Designing a nanobody against a CH-like domain protein

The surface covered by this binder consisted of two loops and the helices beside them, on a CH-like domain-containing protein from Apatococcus fuscideae. One loop mixed phenylalanines with glutamates, the other was rich in arginines, and a helix contributed leucines, a glycine and two glutamines.

Target sequence: MVQATESAGDIFGYSPPEVASLPNRDTLKWVQGLDLPVALRNPRRDVSNGLLVAGIFFRYFPEDVILTAFPNGTSAKCKQENWRLLKRISAKREIFFEDEIIKKIMQGEPGAATALLEGLHQQLGSRRQRH

Starting nanobody: QVQLQESGGGLVQSGGSLRLSCAASRNISSLNFMGWYRQAPGNQRELVASIFKNWPPFYVDSVKGRFTISRDIAENTVYLQMNSLNPEDTAVYYCKGRDDNRDNEVSYWGKGTQVTVSS

This is the structural model for those sequences.
């Protein structure tokens, strides 16, 4: 397994993201190759409201995803509604992940977003993308 | 082509156990996804449990802690151990396999096996 090893240099008063919080190299390349409208720079922050995952699902199942239905908000209500829609799409397309990991992602728990992205890569990487 | 055949269903009392088997006609290690679905009368077919590659099994909430999915690569068989059964588990249980070839994704279904849980 290739592990992503990217960190910002220490600046006094800043703590860079931990290396273990980034997805492995192959998963990072996979996400970058999807050419998503939202850049993946900090998985904890960038995955939290579900919009990035909606972009991933749009690349694989565009008929199931209306991107404008996924507001880029940070409220608990916004996150909950986005993830509710994503769970419905994921069930239809047989992409499975635990409700507990979703709760952790919305709460910003370290490592949860990365684990989800690696799981999505495993479940989607061999499936057909729309171009 | 892969043929899937379920067995092990039957009638069982509430609180009882059953073990379902799904025998595959060829090497199941070539299938990325293997899963058990069930369908009760008047309902849509729903996922129960699945295995994807070497990842930990996935279970729907209604069966967590009671059901265990496993596979035996040498025997080309997937199992569903069902414990603490209750009448709401009554359904036809189906085995599914999916081959995720980028251009040729194919799903295979078994014929189903009836599970009936009496009160």
């Amino acid at each position: 397994m290739v592990q992503a090893t990217e960190s910002a240099g220490d600046i006094f008063g800043y703590s860079p993201p931990e290396v273990a919080s980034l997805p492995n190299r192959d998963t990072l390349k996979w996400v970058q190759g999807l050419d998503l409208p939202v850049a993946l720079r900090n998985p904890r922050r960038d995955v939290s409201n579900g919009l990035l995952v909606a972009g991933i699902f749009f690349r694989y199942f565009p008929e199931d995803v209306i991107l404008t239905a996924f507001p880029n908000g940070t409220s608990a209500k916004c996150k909950q509604e986005n993830w509710r829609l994503l769970k419905r799409i994921s069930a239809k397309r047989e992409i499975f992940f635990e409700d507990e990991i979703i709760k952790k992602i919305m709460q910003g728990e370290p490592g949860a977003a990365t684990a989800l992205l690696e799981g999505l890569h495993q479940q989607l990487g061999s499936r057909r993308q729309r171009h | 082509q892969v043929q899937l055949q379920e067995s092990g269903g039957g009638l069982v009392q509430s609180g009882g156990s059953l073990r379902l088997s799904c025998a595959a006609s060829r090497n199941i290690s070539s299938l990325n996804f293997m899963g058990w679905y069930r369908q009760a009368p008047g309902n849509q077919r729903e996922l129960v449990a699945s295995i994807f590659k070497n990842w930990p099994p996935f279970y729907v909430d209604s069966v967590k802690g009671r059901f265990t999915i496993s596979r035996d690569i040498a025997e080309n068989t997937v199992y569903l151990q069902m414990n603490s059964l209750n009448p709401e588990d009554t359904a036809v249980y189906y085995c599914k396999g999916r081959d995720d070839n980028r251009d040729n994704e194919v799903s295979y279904w078994g014929k189903g096996t009836q599970v009936t849980v009496s009160s």

Numbering runs sequentially along each chain, without an antibody scheme. All structures and outcomes were computed rather than measured, with each change judged by how a predictive model rated the interface.

At the start, the binder's CDR2 lay against target F96, F97 and E98 and the helix bearing Q122 and Q123, while CDR3 formed salt bridges with target E94 and R127. Each round made two replacements in the baseline, the best design up to that point.

1. F58K and D100E decreased predicted affinity. Binder F58 had rested against target F96, F97 and E98, and binder D100 against target S126 and R127. The variant could not be placed reliably, but a flexible, charged lysine was plausibly a poor substitute for a ring beside two phenylalanines. The starting design remained the baseline.

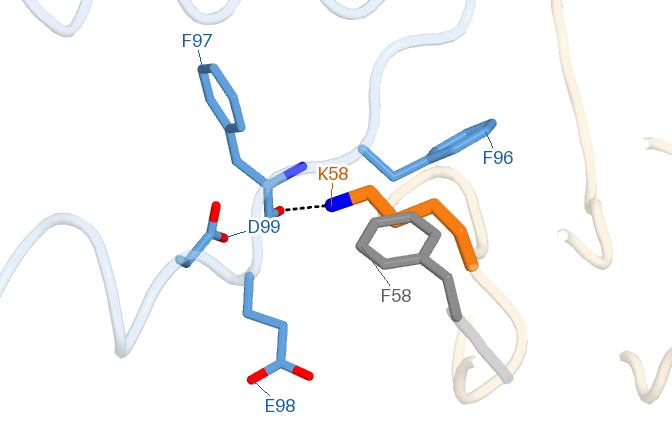
F58K is shown with the old side chain in gray, the new one in orange, and target F96, F97, E98 and D99 in blue. Dashes in these pictures mark polar contacts in a single prediction; a bond that most other predictions lack is treated as absent in the text.

2. F52N and F58Y, both in CDR2, greatly increased predicted affinity. Binder Y58 kept the contacts with target F96, F97 and E98. Binder F52 had leaned on target Q122 and Q123, whereas the smaller asparagine only grazed Q123. Relief of crowding or the added hydroxyl may have helped, though the contacts did not explain so large a gain. Both replacements entered the baseline.

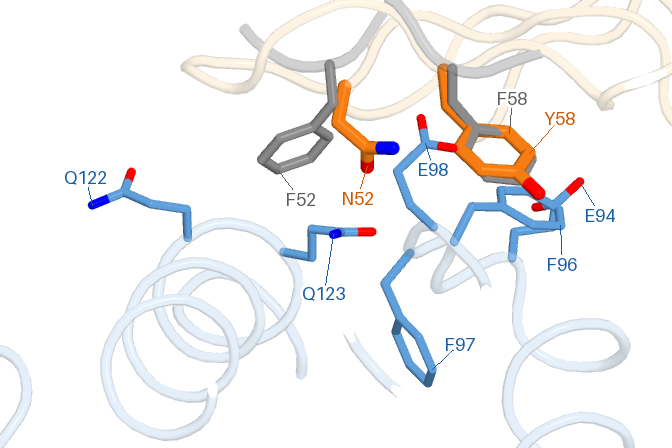
F52N and F58Y appear with target E94, F96, F97, E98, Q122 and Q123.

3. With W55N and N104W, predicted affinity decreased. Binder W55 had covered target E118, G119, Q122 and Q123; asparagine hydrogen-bonded to the G119 backbone and otherwise touched only Q123. Binder position 104 had no stable contact either way, making the lost tryptophan the likelier cause. A helical glycine leaves room that a broad ring can fill. Neither replacement was kept.

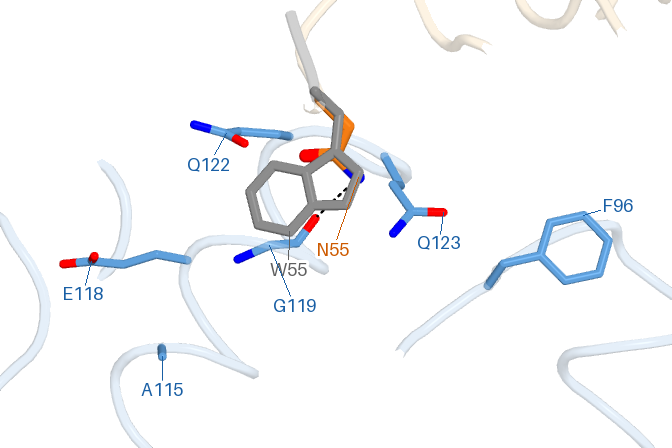
W55N is drawn with target E118, G119, Q122 and Q123.

4. W55F and Y58G lowered predicted affinity and were discarded. Binder F55 retained most of the helix contacts but lost target E118. Binder G58, lacking a side chain, only brushed target F96, and binder F33 also lost contact with that ring. Reduced cover of the phenylalanine loop probably contributed.

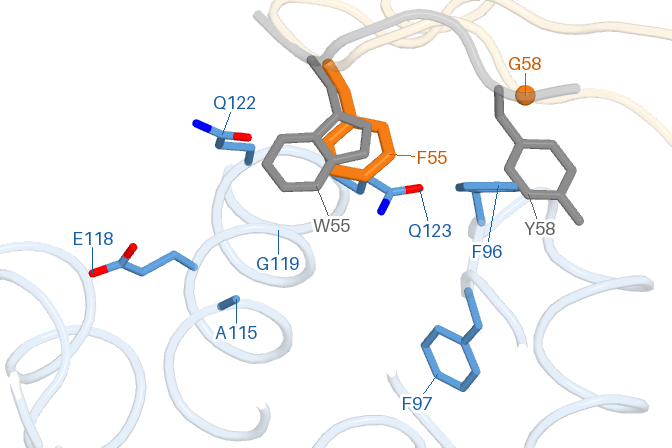
W55F and Y58G are shown with target F96, F97, E118, G119, Q122 and Q123.

5. F33Y and Y58I brought a large decrease in predicted affinity. In CDR1, Y33 touched target E94 and F96 as phenylalanine had, but binder I58 reached only F96. The binder shifted, losing its N32 hydrogen bond to target S126 and its K64 salt bridge to target E98. Hydrophobicity without a flat ring seemed insufficient at position 58. The baseline stood.

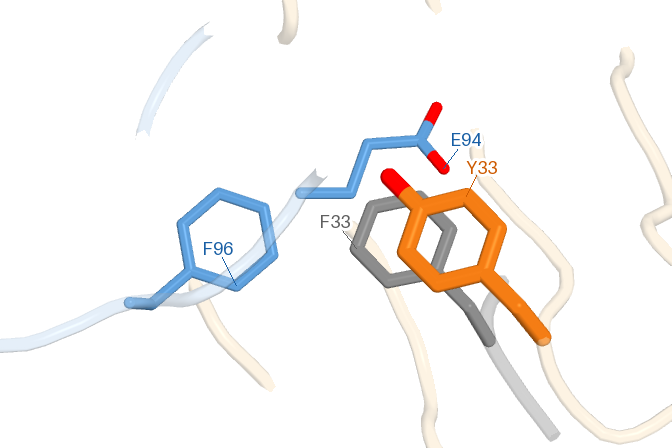
F33Y appears beside target E94 and F96.

6. F33R and D100E increased predicted affinity. Binder R33 left target F96, lay against E94 and I95, and hydrogen-bonded to the R93 backbone and to both backbone and side chain of Q123. Binder E100, one methylene longer than aspartate, gained a salt bridge with target R127. The binder also repositioned, adding hydrogen bonds from its N52 to the target E94 backbone and from its K53 backbone to target Q123. This richer polar network may have explained the gain, and both replacements were carried forward.

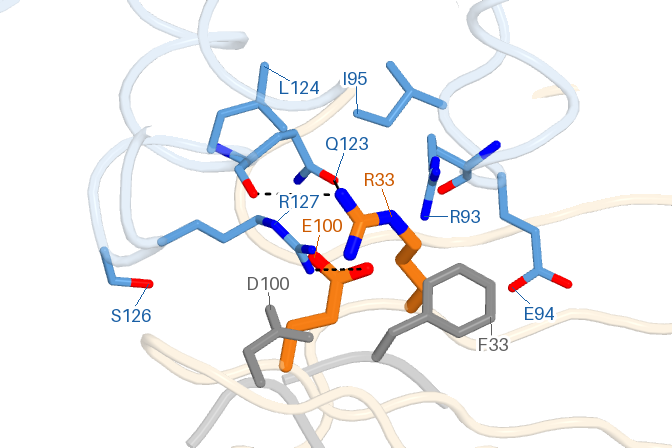
F33R and D100E are drawn with target R93, E94, I95, Q123 and R127.

7. After R33F and R102G, predicted affinity decreased sharply. Binder F33 returned to target E94 and F96 without arginine's hydrogen bonds. In CDR3, R102 had lain along target R128 despite their like charges, with a hydrogen bond between their backbones; glycine made no lasting contact, perhaps because it loosened the loop. Either loss could have mattered, and the baseline was retained.

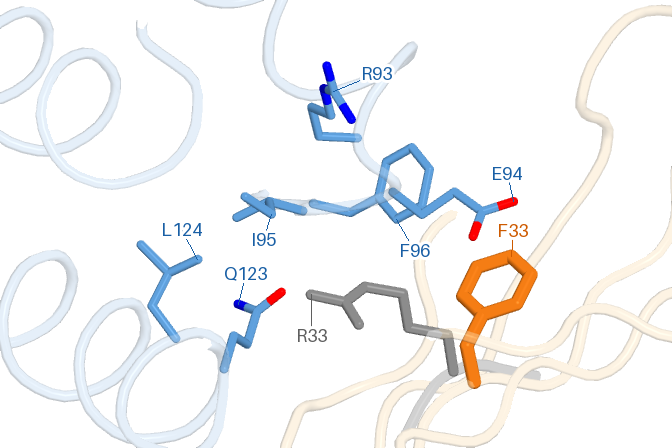
R33F is shown with target R93, E94, I95, F96 and Q123.

8. Y58V and R102Q greatly decreased predicted affinity and were dropped. No dependable binding geometry emerged. Judging from the old contacts, valine was probably too short to span target F96, F97 and E98, while glutamine may have fitted less well along target R128.

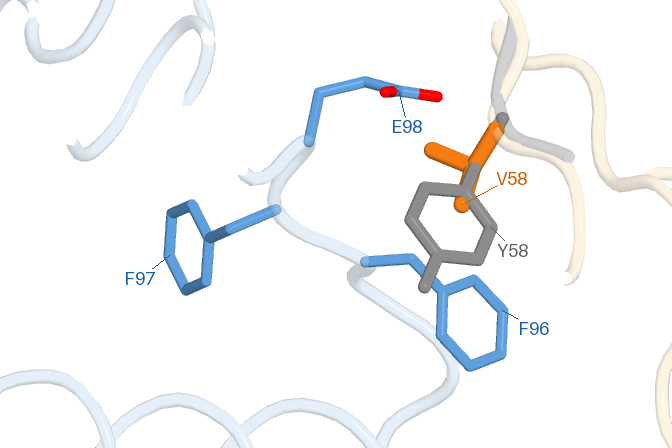
Y58V is overlaid on the earlier design's pose beside target F96, F97 and E98.

9. N101E and D103N, both in CDR3, produced a steep fall in predicted affinity. Binder N101 had only skimmed target S126 and R127, whereas binder D103 had formed a salt bridge with target R128. The variant's placement was uncertain, but the result suggested that an acid two positions away could not stand in for that pairing. The baseline was unchanged.

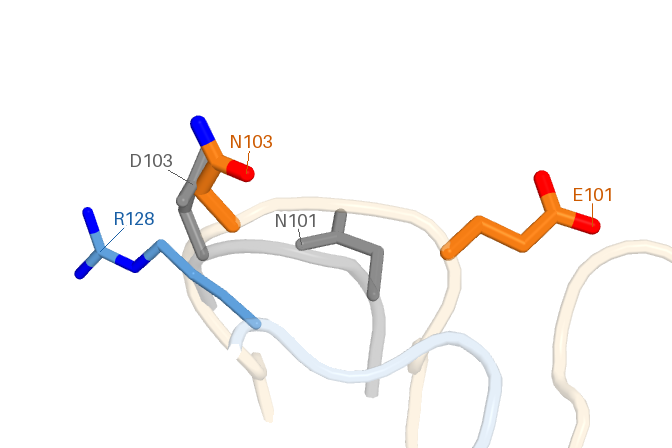
N101E and D103N appear with target R128.

10. R33F and Y59T raised predicted affinity, giving a new baseline. Binder F33 gave up arginine's hydrogen bonds and touched only target E94, while binder N52 gained a hydrogen bond to target Q123. Binder Y59 had bonded through its backbone to target E98, which threonine scarcely reached. These contacts did not readily explain the increase. Since round 7 made R33F in the same baseline, the opposite outcomes pointed to the partner replacements: R102G was harmful, Y59T helpful, or both.

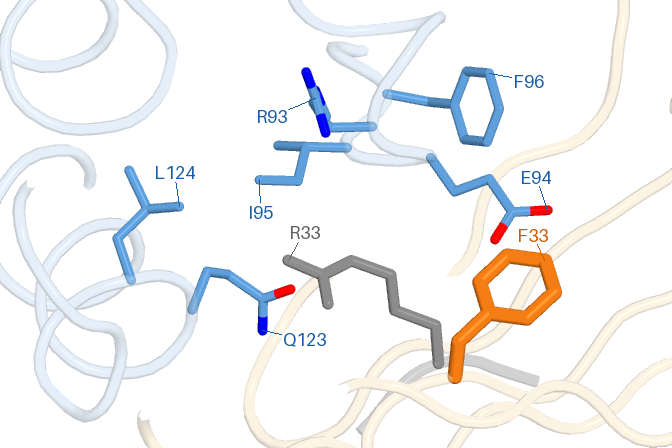
R33F is drawn among target R93, E94, I95, F96 and Q123.

11. With Y58T and D103Q, predicted affinity decreased greatly. Binder T58 held target F96 but lost F97 and E98, and neutral binder Q103 made only glancing contact with target R128 in place of a salt bridge. The binder's N52 and K53 also lost their hydrogen bonds to target Q123. A new salt bridge from binder E105 to target R130 apparently could not compensate, and the pair was rejected.

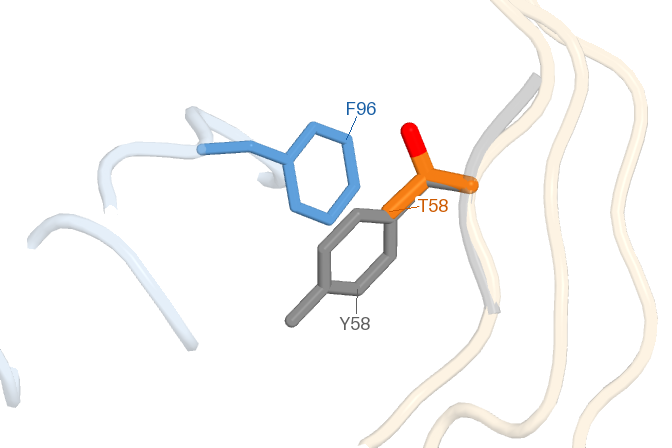
Y58T is shown near target F96, with the old binder overlaid on the new pose.

12. R98L and D103E sharply reduced predicted affinity, leaving the baseline in place. Binder R98 had formed a salt bridge with target E94, which leucine could not supply. Glutamate at binder position 103 preserved the charge facing target R128 but changed its reach. Without a trustworthy model of the complex, the lost E94 pairing remained only a plausible cause.

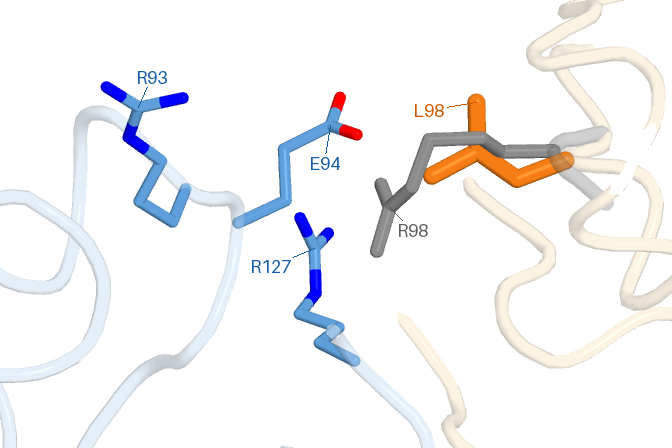
R98L is superimposed on the earlier design's pose with target R93, E94 and R127.

13. S50V and T59K led to a large decrease in predicted affinity. Binder V50 still touched target F96, while binder K59 lost threonine's faint contact with target E98. The binder moved, bringing its F33 and W55 against target F96 but breaking the hydrogen bonds from its N52 and K53. Valine's extra bulk may have displaced CDR2. Neither replacement was retained.

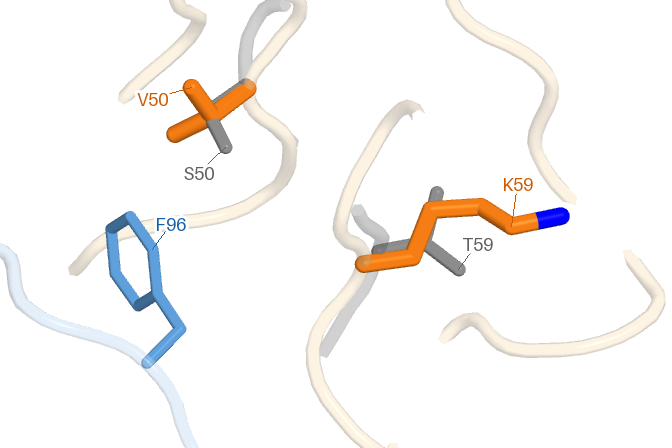
S50V and T59K appear with target F96, with the old binder laid over the new pose.

14. N52Y and W55F decreased predicted affinity steeply and were set aside. In the baseline, binder N52 linked the target E94 backbone to Q123. Binder W55 by now nestled among target I95, F97, L116, G119, L120 and Q123 and hydrogen-bonded to the F96 backbone. The variant had no reliable placement, but phenylalanine lacked the indole NH for that bond, and tyrosine may have crowded the asparagine's site.

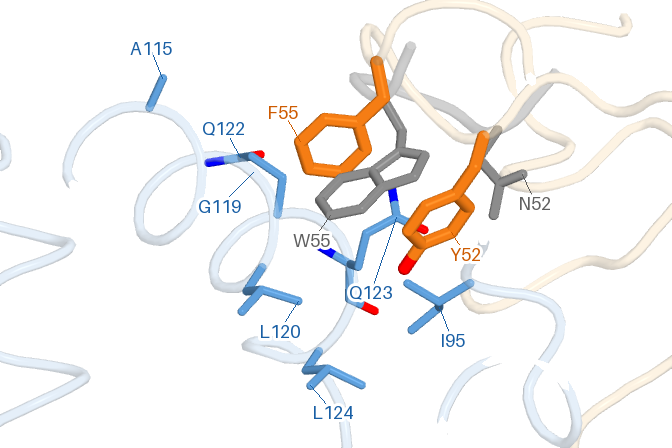
N52Y and W55F are overlaid on the earlier design's pose with target I95, G119, L120, Q122 and Q123.

15. Y58I and R102I caused a large drop in predicted affinity, and the baseline stayed. The binding geometry was unresolved. Branched aliphatic side chains presumably reproduced poorly either the tyrosine's broad contact with target F96, F97 and E98 or the arginine's fit along target R128.

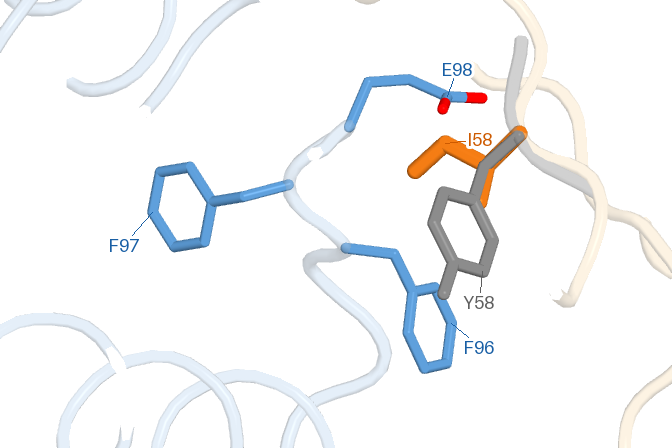
Y58I is placed on the earlier design's pose next to target F96, F97 and E98.

16. Following W55L and R98Y, predicted affinity decreased greatly. Of the tryptophan's many neighbours, binder L55 kept only target G119. Binder Y98 made no persistent contact, forfeiting arginine's salt bridge with target E94. New hydrogen bonds from binder N32 and N52 apparently did not offset the loss of both anchors, and the variant was discarded.

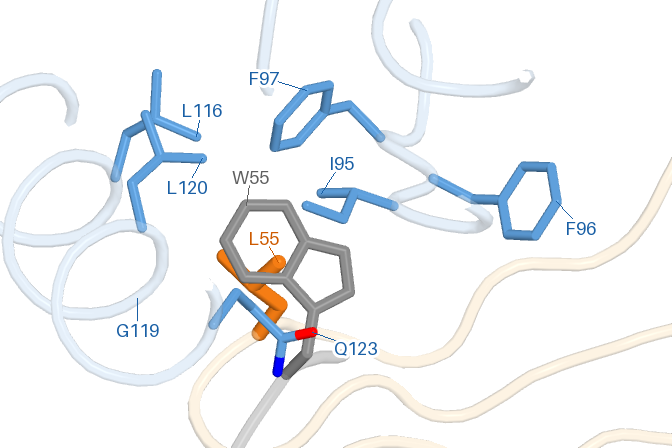
W55L is shown with target I95, F96, F97, L116, G119, L120 and Q123.

17. N52F and E105I strongly decreased predicted affinity and were not adopted. The complex could not be modelled with confidence. Both replacements removed polar groups that had partners, a likely reason for the decrease: binder N52 had hydrogen-bonded to target E94 and Q123, and binder E105 had paired with target R127.

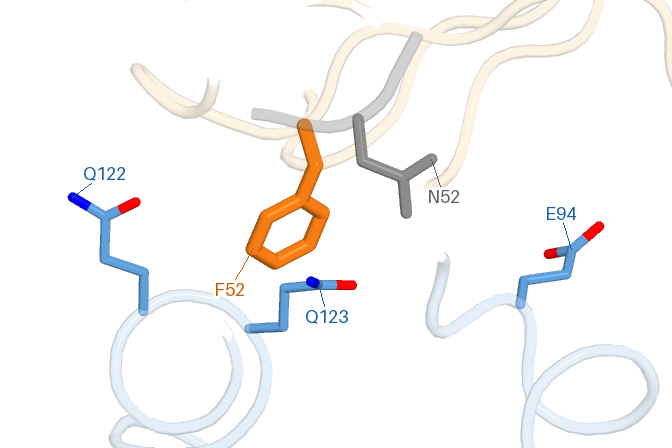
N52F is superimposed on the earlier design's pose beside target E94, Q122 and Q123.

18. With P56I and R102D, predicted affinity fell sharply. Binder P56 had touched target I101, and binder R102 had run alongside target R128. Aspartate might have been expected to attract that arginine, yet no credible placement emerged. Losing proline's rigidity could have reshaped CDR2, or length could have mattered more than charge at position 102. The baseline held.

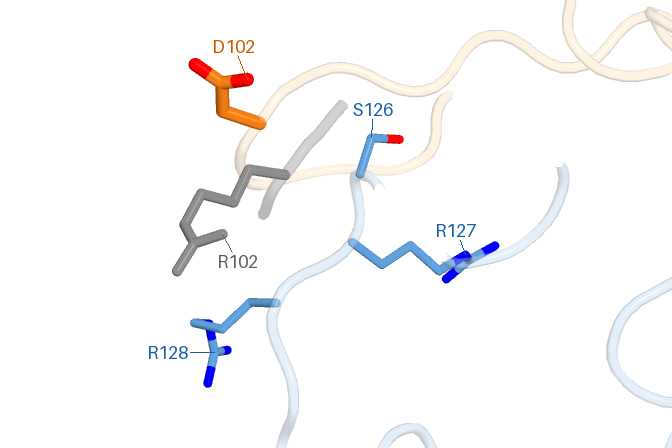
R102D is overlaid on the earlier design's pose with target S126, R127 and R128.

The best design overall came from round 10 and carried F52N, F58Y, Y59T and D100E, with position 33 restored to phenylalanine. Its predicted affinity was far above that of the start, and its interface was modelled with confidence.

Final nanobody: QVQLQESGGGLVQSGGSLRLSCAASRNISSLNFMGWYRQAPGNQRELVASINKNWPPYTVDSVKGRFTISRDIAENTVYLQMNSLNPEDTAVYYCKGRDENRDNEVSYWGKGTQVTVSS

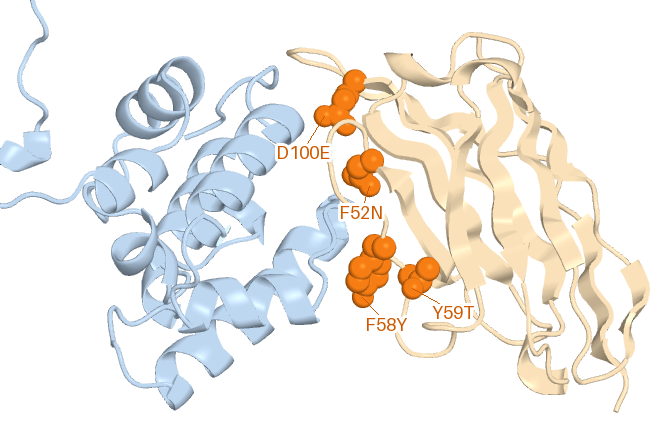
The whole final complex shows the target in pale blue, the binder in pale orange, and side chains that differ from the start as orange spheres.

Because replacements came in pairs, the preferences of single positions remained inferences. In CDR2, the predictions favored two aromatic anchors: tryptophan at 55, between the target's phenylalanine loop and helix, and tyrosine at 58, across target F96, F97 and E98. Beside them they favored a small, polar asparagine at 52, linking target E94 and Q123. Binder position 33 accommodated either phenylalanine or arginine, depending on the accompanying changes.

In CDR3, the predictions mostly favored complementary charges: binder K96 and R98 for target E94, binder E100 and E105 for target R127, and binder D103 for target R128. The exception was binder R102, which lay along target R128 despite sharing its charge. Predicted affinity decreased in every variant that removed the ring at binder position 58, shrank W55, put an aromatic residue in place of N52, or replaced R98, R102 or D103, making these the clearest changes to avoid.